Side chain replacements in a nanobody against ribosomal RNA large subunit methyltransferase H

A tryptophan on a helix is the most distinctive residue of this site, lying near a short strand and several charged loop residues. The target is ribosomal RNA large subunit methyltransferase H from Chrysiogenaceae, possibly a single domain of it, and the binder is a 125-residue nanobody. Every structure and binding effect here was computed, not measured.

Target sequence: MKYRLLSTGKIRNKHIQALVADYEGRIHRMVPFESVEIADEKIQSGRPVAAIQKAEGERLLKKIPADACTVVLDEKGKQLSSVELANWIQGMESRYREMIFCIGGALGHGEEVKARADCLLSLSAMTMTHTMARLFAVEQLYRAFAIQKGLPYHNE

Starting nanobody: QVQLVESGGGSVQAGGSLRLSCAASGYTLSLKLMGWFRQAPGKEREGVAALKRSTGSTYYADSVKGRFTVSLDNAKNTVYLQMNSLKPEDTALYYCAAARMVIRLSTDEELYDYWGQGTQVTVSA

Predicted complex (target, then binder):
Amino acid sequence: MKYRLLSTGKIRNKHIQALVADYEGRIHRMVPFESVEIADEKIQSGRPVAAIQKAEGERLLKKIPADACTVVLDEKGKQLSSVELANWIQGMESRYREMIFCIGGALGHGEEVKARADCLLSLSAMTMTHTMARLFAVEQLYRAFAIQKGLPYHNE
Amino acid sequence: QVQLVESGGGSVQAGGSLRLSCAASGYTLSLKLMGWFRQAPGKEREGVAALKRSTGSTYYADSVKGRFTVSLDNAKNTVYLQMNSLKPEDTALYYCAAARMVIRLSTDEELYDYWGQGTQVTVSA
Repeated sequence: MKYRLLSTGKIRNKHIQALVADYEGRIHRMVPFESVEIADEKIQSGRPVAAIQKAEGERLLKKIPADACTVVLDEKGKQLSSVELANWIQGMESRYREMIFCIGGALGHGEEVKARADCLLSLSAMTMTHTMARLFAVEQLYRAFAIQKGLPYHNE
Repeated sequence: QVQLVESGGGSVQAGGSLRLSCAASGYTLSLKLMGWFRQAPGKEREGVAALKRSTGSTYYADSVKGRFTVSLDNAKNTVYLQMNSLKPEDTALYYCAAARMVIRLSTDEELYDYWGQGTQVTVSA
């Protein structure tokens, strides 16, 4: 199965960018993996949140094949343990040729993106900036693959 | 939290039709698999139909194929079960169920996180 991470917006903090790139590199060495940045919308006074979310969502949805397993990060989504996430990803490998993880911009995802998802995944009950959420997501994805392959990264 | 409330049950003569509704409330965008189940008196609950929200794909139990249709109205957050050519054997308490995660398109009860209270369907000969 091929994996993609679609992330809306750029990482401005060079330290976070370096950590994300490190984890993305580790994932790429384990599975067929691609990370793609999607252009964000400018946040302007008077522009509705929903309009920004819709425009960002349209760009993201254009990159999602109809037959892909789509996981959308959402703070109100389902929370999984690291082992549960690893097992769920592994269980999807027999049913899909591609799995796509989606991370929204600063204002989060719109309804159209959430409706397309096969799973709304929550990384934490706590609120995070989208750049911190991106770092946490790649670390948790790497951890899920490390669990699947028996690497000594995840310690009970 | 998510709540599911069924409606549209009732009595009908054999050969008739009924349409069941399941209204979802709360964070309904999290619901990715929808299912209908039924329990006849003295029997175990059985799966009837399932719908995968992302693709619209459906699954039906053999006993209802060609007679029952499951559908979703995203705008109303409502799942429907259209039941045609009803038989006395279709008499049961009908339940709506939903899951936050699609493991597979199926009516296996363990896949479902939320359940409604049920609506009675009675089909007289």

Numbering runs sequentially along each chain, not by an antibody scheme. In the starting model, the binder's CDR1 met the target through Tyr27, Leu29 and Lys32, CDR2 through Lys52 and Ser54, and CDR3 through Arg100, Met101 and Ile103. Each trial was compared with the reference, the best design up to that point.

The first trial, I103T in CDR3, improved predicted binding. Both isoleucine and threonine made a backbone hydrogen bond to the target's Arg95, so the contacts do not explain the gain. A smaller, more polar side chain may simply have suited the spot. This design became the reference.

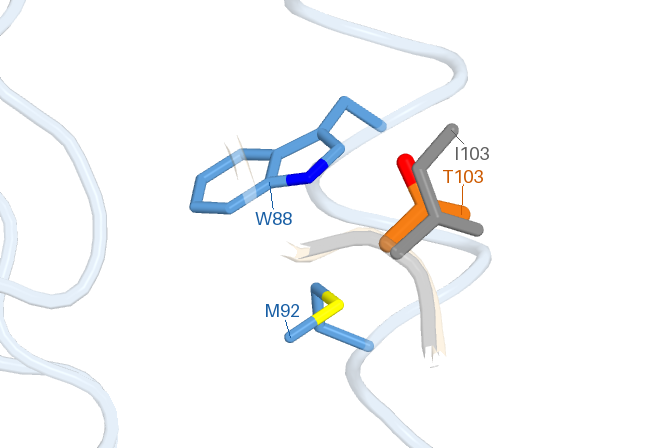
I103T near the target's Trp88 and Met92, with the old side chain in gray, the new one in orange and target residues in blue. Here and below, any dashes link polar atoms that lie close in one sampled model; the description keeps to bonds found in a majority of the models.

With S54G in CDR2, predicted binding was essentially unchanged. Serine had hydrogen bonded to the target's Asp118, while glycine made no lasting contact, suggesting that the bond was worth little. The reference kept its serine.

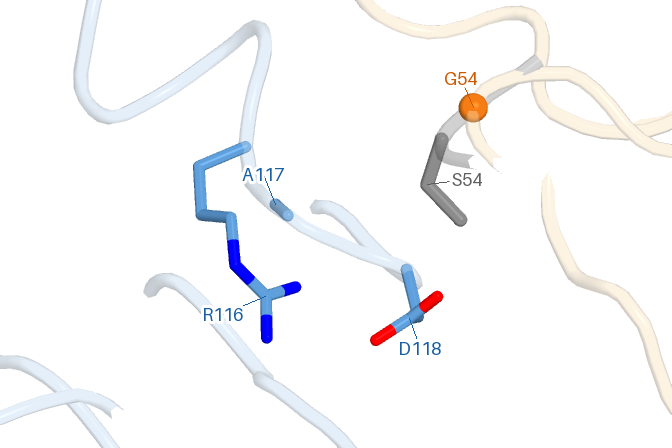
S54G beside the target's Arg116, Ala117 and Asp118.

D108R in CDR3 scored below the reference. Neither residue contacted the target steadily, leaving no direct explanation. The charge reversal might have disturbed the loop, or been unwelcome near a site rich in lysine and arginine.

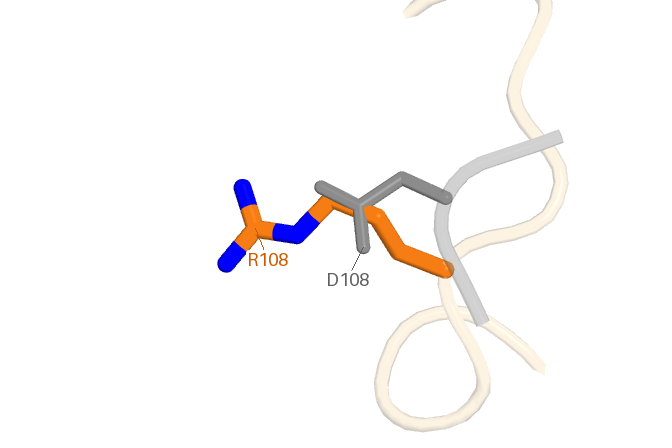
D108R, with no target residue close enough to draw.

M101I in CDR3 made predicted binding much weaker. Methionine had nestled against the target's Lys78, Leu80, Trp88 and Cys119, and isoleucine reached the same residues. Elsewhere, the binder's Thr103 gained contact with Trp88 and its Asp113 with Lys78, while its Lys52 lost a salt bridge to Asp118 and its Arg100 no longer held its charge near Lys78. Fitting a branched side chain in place of flexible methionine may have shifted the interface.

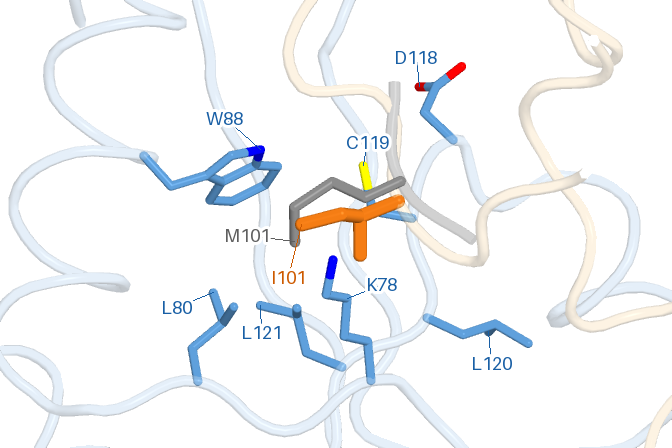
M101I among the target's Lys78, Leu80, Trp88, Asp118, Cys119, Leu120 and Leu121.

R104E, also in CDR3, came out behind in the prediction. The binder's arginine had been close to the like charge of the target's Arg95, and glutamate lay against that residue and formed a salt bridge. This looks favorable on paper, and the contacts do not account for the loss.

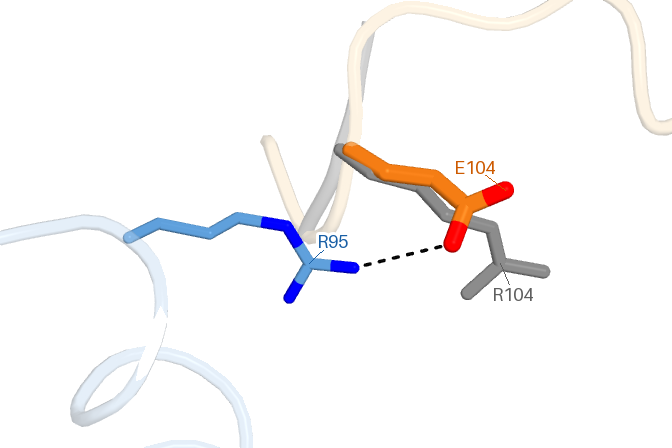
R104E next to the target's Arg95.

Predicted binding was reduced by K52T in CDR2. Lysine had supplied a hydrogen bond to the target's Tyr96 and a salt bridge to Asp118. Threonine, uncharged and presumably too short, kept neither.

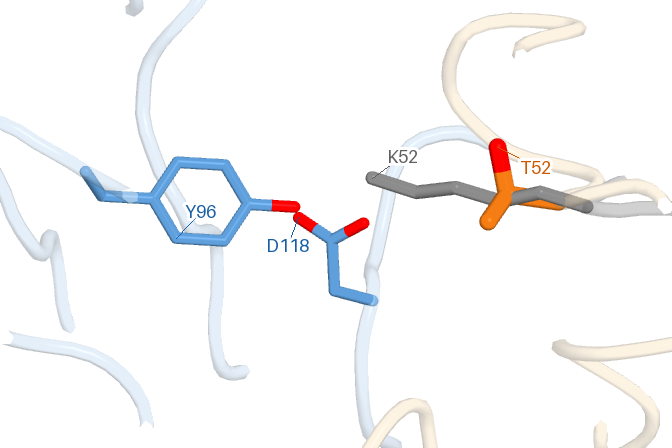
K52T with the target's Tyr96 and Asp118.

R100D in CDR3 was expected to be a weaker binder. Arginine had rested against the target's Lys78 despite their shared positive charge. Aspartate formed a salt bridge with that lysine, but the binder's Asp113 lost its own bridge to it. The replacement seems to have traded one ion pair for another while giving up arginine's packing.

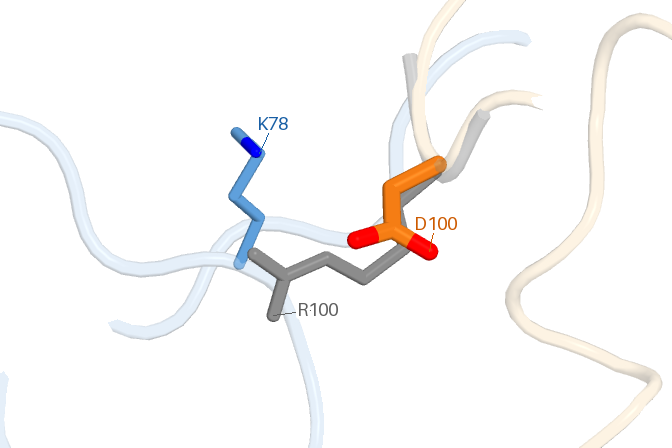
R100D beside the target's Lys78.

Y27R in CDR1 scored far below the reference. Tyrosine had hydrogen bonded to the target's Asp74 and Lys114 and lain against Asp74, Lys76 and Leu120. With arginine, the complex could not be modelled reliably. Losing the ring and adding positive charge near two lysines are plausible causes.

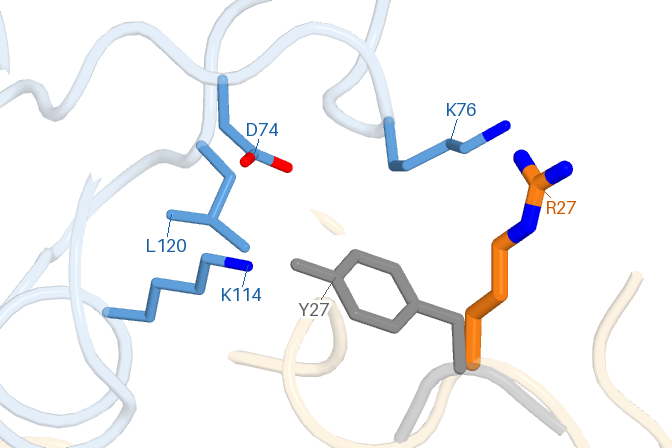
Y27R with the target's Asp74, Lys76, Lys114 and Leu120.

M101N greatly reduced predicted binding. No dependable binding arrangement emerged, so the asparagine's contacts are unknown. A short polar amide is probably a poor substitute for methionine against the greasy surfaces of the target's Leu80, Trp88 and Cys119.

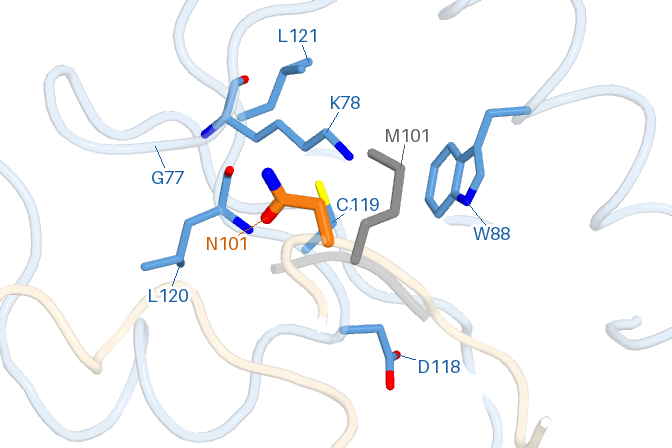
M101N, laid onto the earlier design's pose, with the target's Gly77, Lys78, Trp88, Asp118, Cys119, Leu120 and Leu121.

M34I in CDR1 left predicted binding about where it was. Neither side chain engaged the target consistently, and the position apparently tolerated this exchange of hydrophobic residues. The replacement was not carried forward.

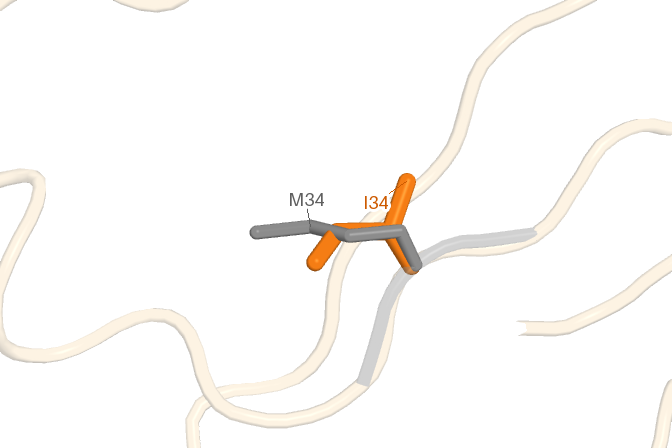
M34I, with no target residue near enough to show.

For Y27F, predicted binding was weaker. Phenylalanine retained contact with the target's Lys76 and Leu120 but lost both the packing against Asp74 and the hydrogen bonds to Asp74 and Lys114. Since only the hydroxyl was removed, that group appears to contribute in its own right.

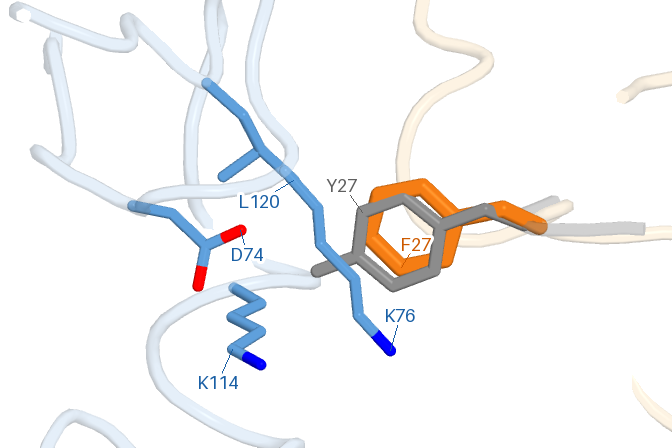
Y27F amid the target's Asp74, Lys76, Lys114 and Leu120.

Y27E came out far behind in the prediction. Glutamate only grazed the target's Lys76 and reproduced none of tyrosine's other contacts. With both charged replacements faring worse than phenylalanine, the position seems to need a ring first and a hydroxyl second.

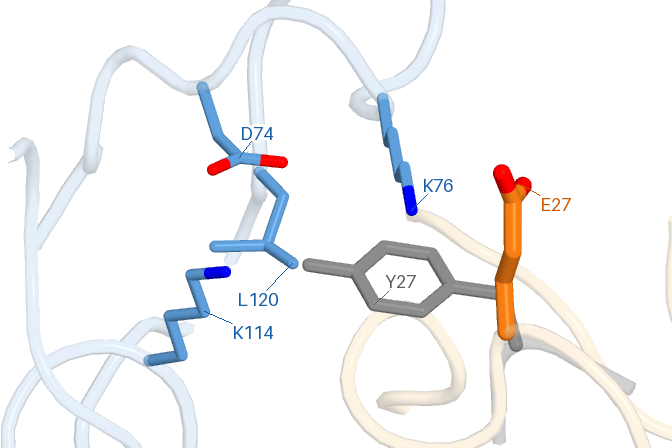
Y27E and the target's Asp74, Lys76, Lys114 and Leu120.

R100G was expected to be a much weaker binder. Arginine's contact with the target's Lys78 vanished, and glycine merely brushed Asp118 and Cys119. The lost packing may have been compounded by a looser backbone right beside the binder's Met101.

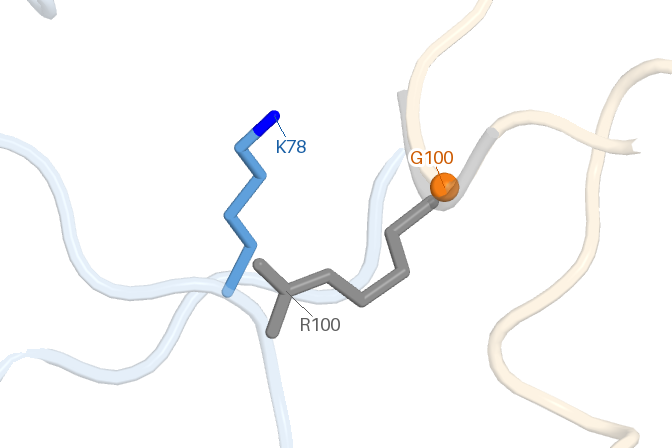
R100G near the target's Lys78.

R100N scored below the reference. Asparagine still lay against the target's Lys78 and removed the pairing of like charges, yet that was not enough. Aspartate, asparagine and glycine all shortened this side chain, so arginine's length may matter more than its apparent charge mismatch.

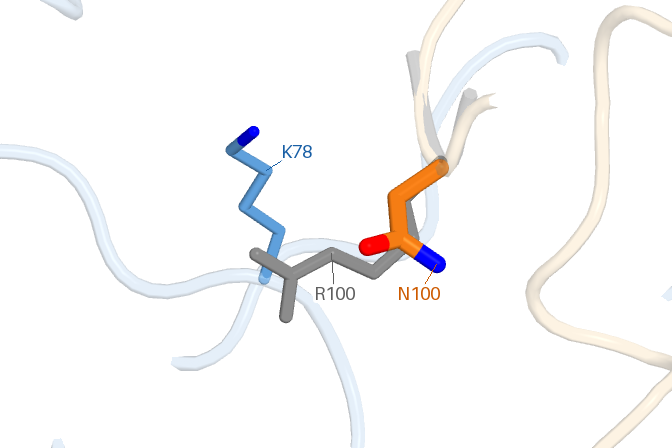
R100N alongside the target's Lys78.

S54Y made predicted binding stronger. In place of serine's hydrogen bond to the target's Asp118, tyrosine hydrogen bonded to Arg116 and settled against it. The binder's Thr103 also gained packing and a hydrogen bond with the target's Trp88. Aromatic rings pair well with arginine, and the added surface could explain why tyrosine helped where glycine made no difference. This design, carrying I103T/S54Y, became the reference.

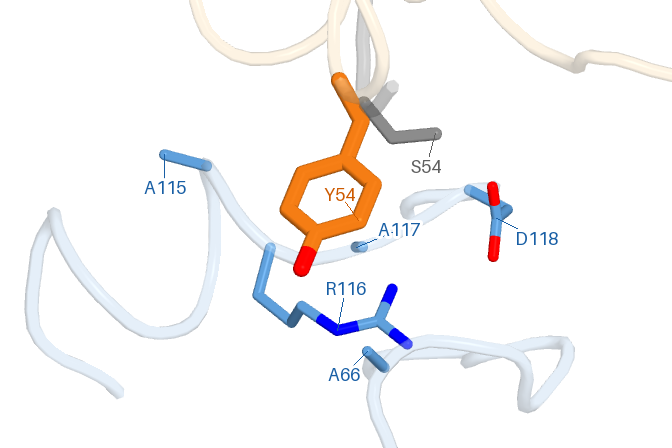
S54Y with the target's Ala66, Ala115, Arg116, Ala117 and Asp118.

S30D in CDR1 sharply reduced predicted binding. Serine had made only glancing contact with the target's Leu120, and the aspartate variant could not be placed on the target with confidence. There may be little room for a larger, charged group beside that leucine.

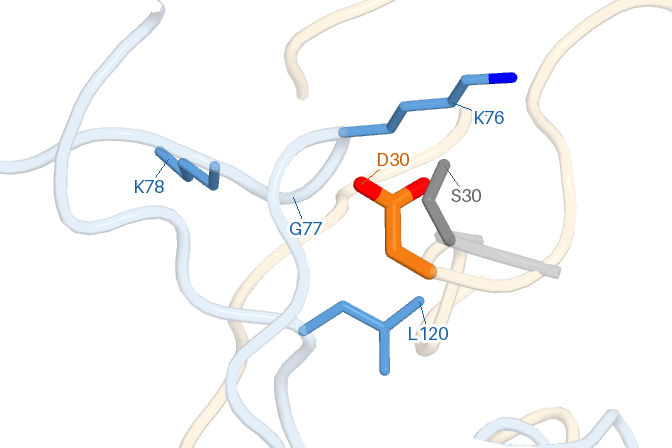
S30D, laid onto the earlier design's pose, with the target's Lys76, Gly77, Lys78 and Leu120.

M101I, tried on the reference containing Tyr54, scored far below it. Isoleucine kept methionine's contacts with the target's Lys78, Trp88 and Cys119 but lost Leu80. The binder's Tyr27 gained packing with Lys114, its Asp113 gained packing with Lys78, and its Arg100 formed a hydrogen bond between its own backbone and that of Leu120. These additions did not compensate, which again suggests that shape matters at position 101 as well as hydrophobicity.

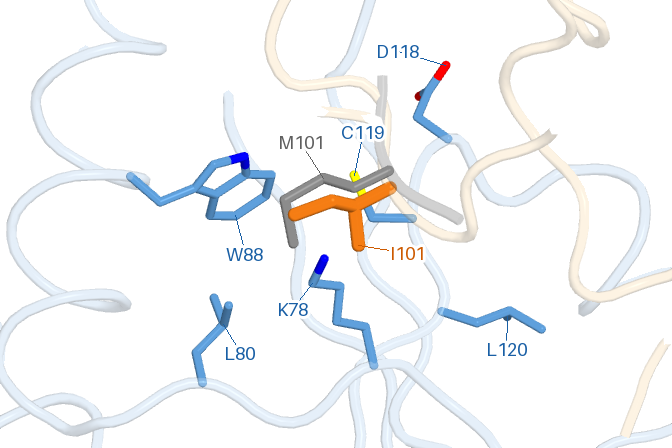
M101I against the target's Lys78, Leu80, Trp88, Asp118, Cys119 and Leu120.

The best design overall was I103T/S54Y. Its predicted binding was much stronger than that of the starting nanobody, and its interface was modelled with moderate confidence.

Final nanobody: QVQLVESGGGSVQAGGSLRLSCAASGYTLSLKLMGWFRQAPGKEREGVAALKRYTGSTYYADSVKGRFTVSLDNAKNTVYLQMNSLKPEDTALYYCAAARMVTRLSTDEELYDYWGQGTQVTVSA

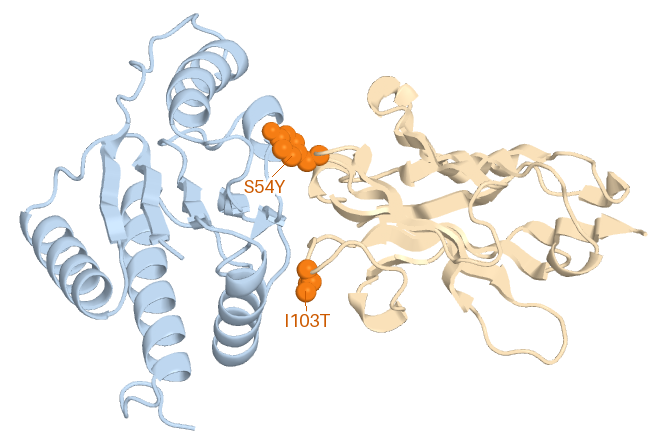
The whole final complex, with the target in pale blue, the binder in pale orange and the side chains that differ from the start as orange spheres.

For this target, the predictions favor two anchors in the binder: an unbranched, hydrophobic methionine at 101 against the target's Leu80, Trp88 and Cys119, and a tyrosine at 27 offering its ring to Lys76 and Leu120 and its hydroxyl to Asp74 and Lys114. Around them, they favor a long arginine at 100 along Lys78, a lysine at 52 reaching Tyr96, a tyrosine at 54 against Arg116, and a small polar threonine at 103 by Trp88. The binder's Leu29, Lys32, Val102 and Asp113 also contacted the target in the final model, but were never varied.

The predictions argue against branching or a short polar group at 101, charge at 27, aspartate at 30, shorter side chains at 52 or 100, and charge reversal at 104 or 108. Matching charges by eye was a poor guide, since both replacements that formed a new salt bridge weakened predicted binding.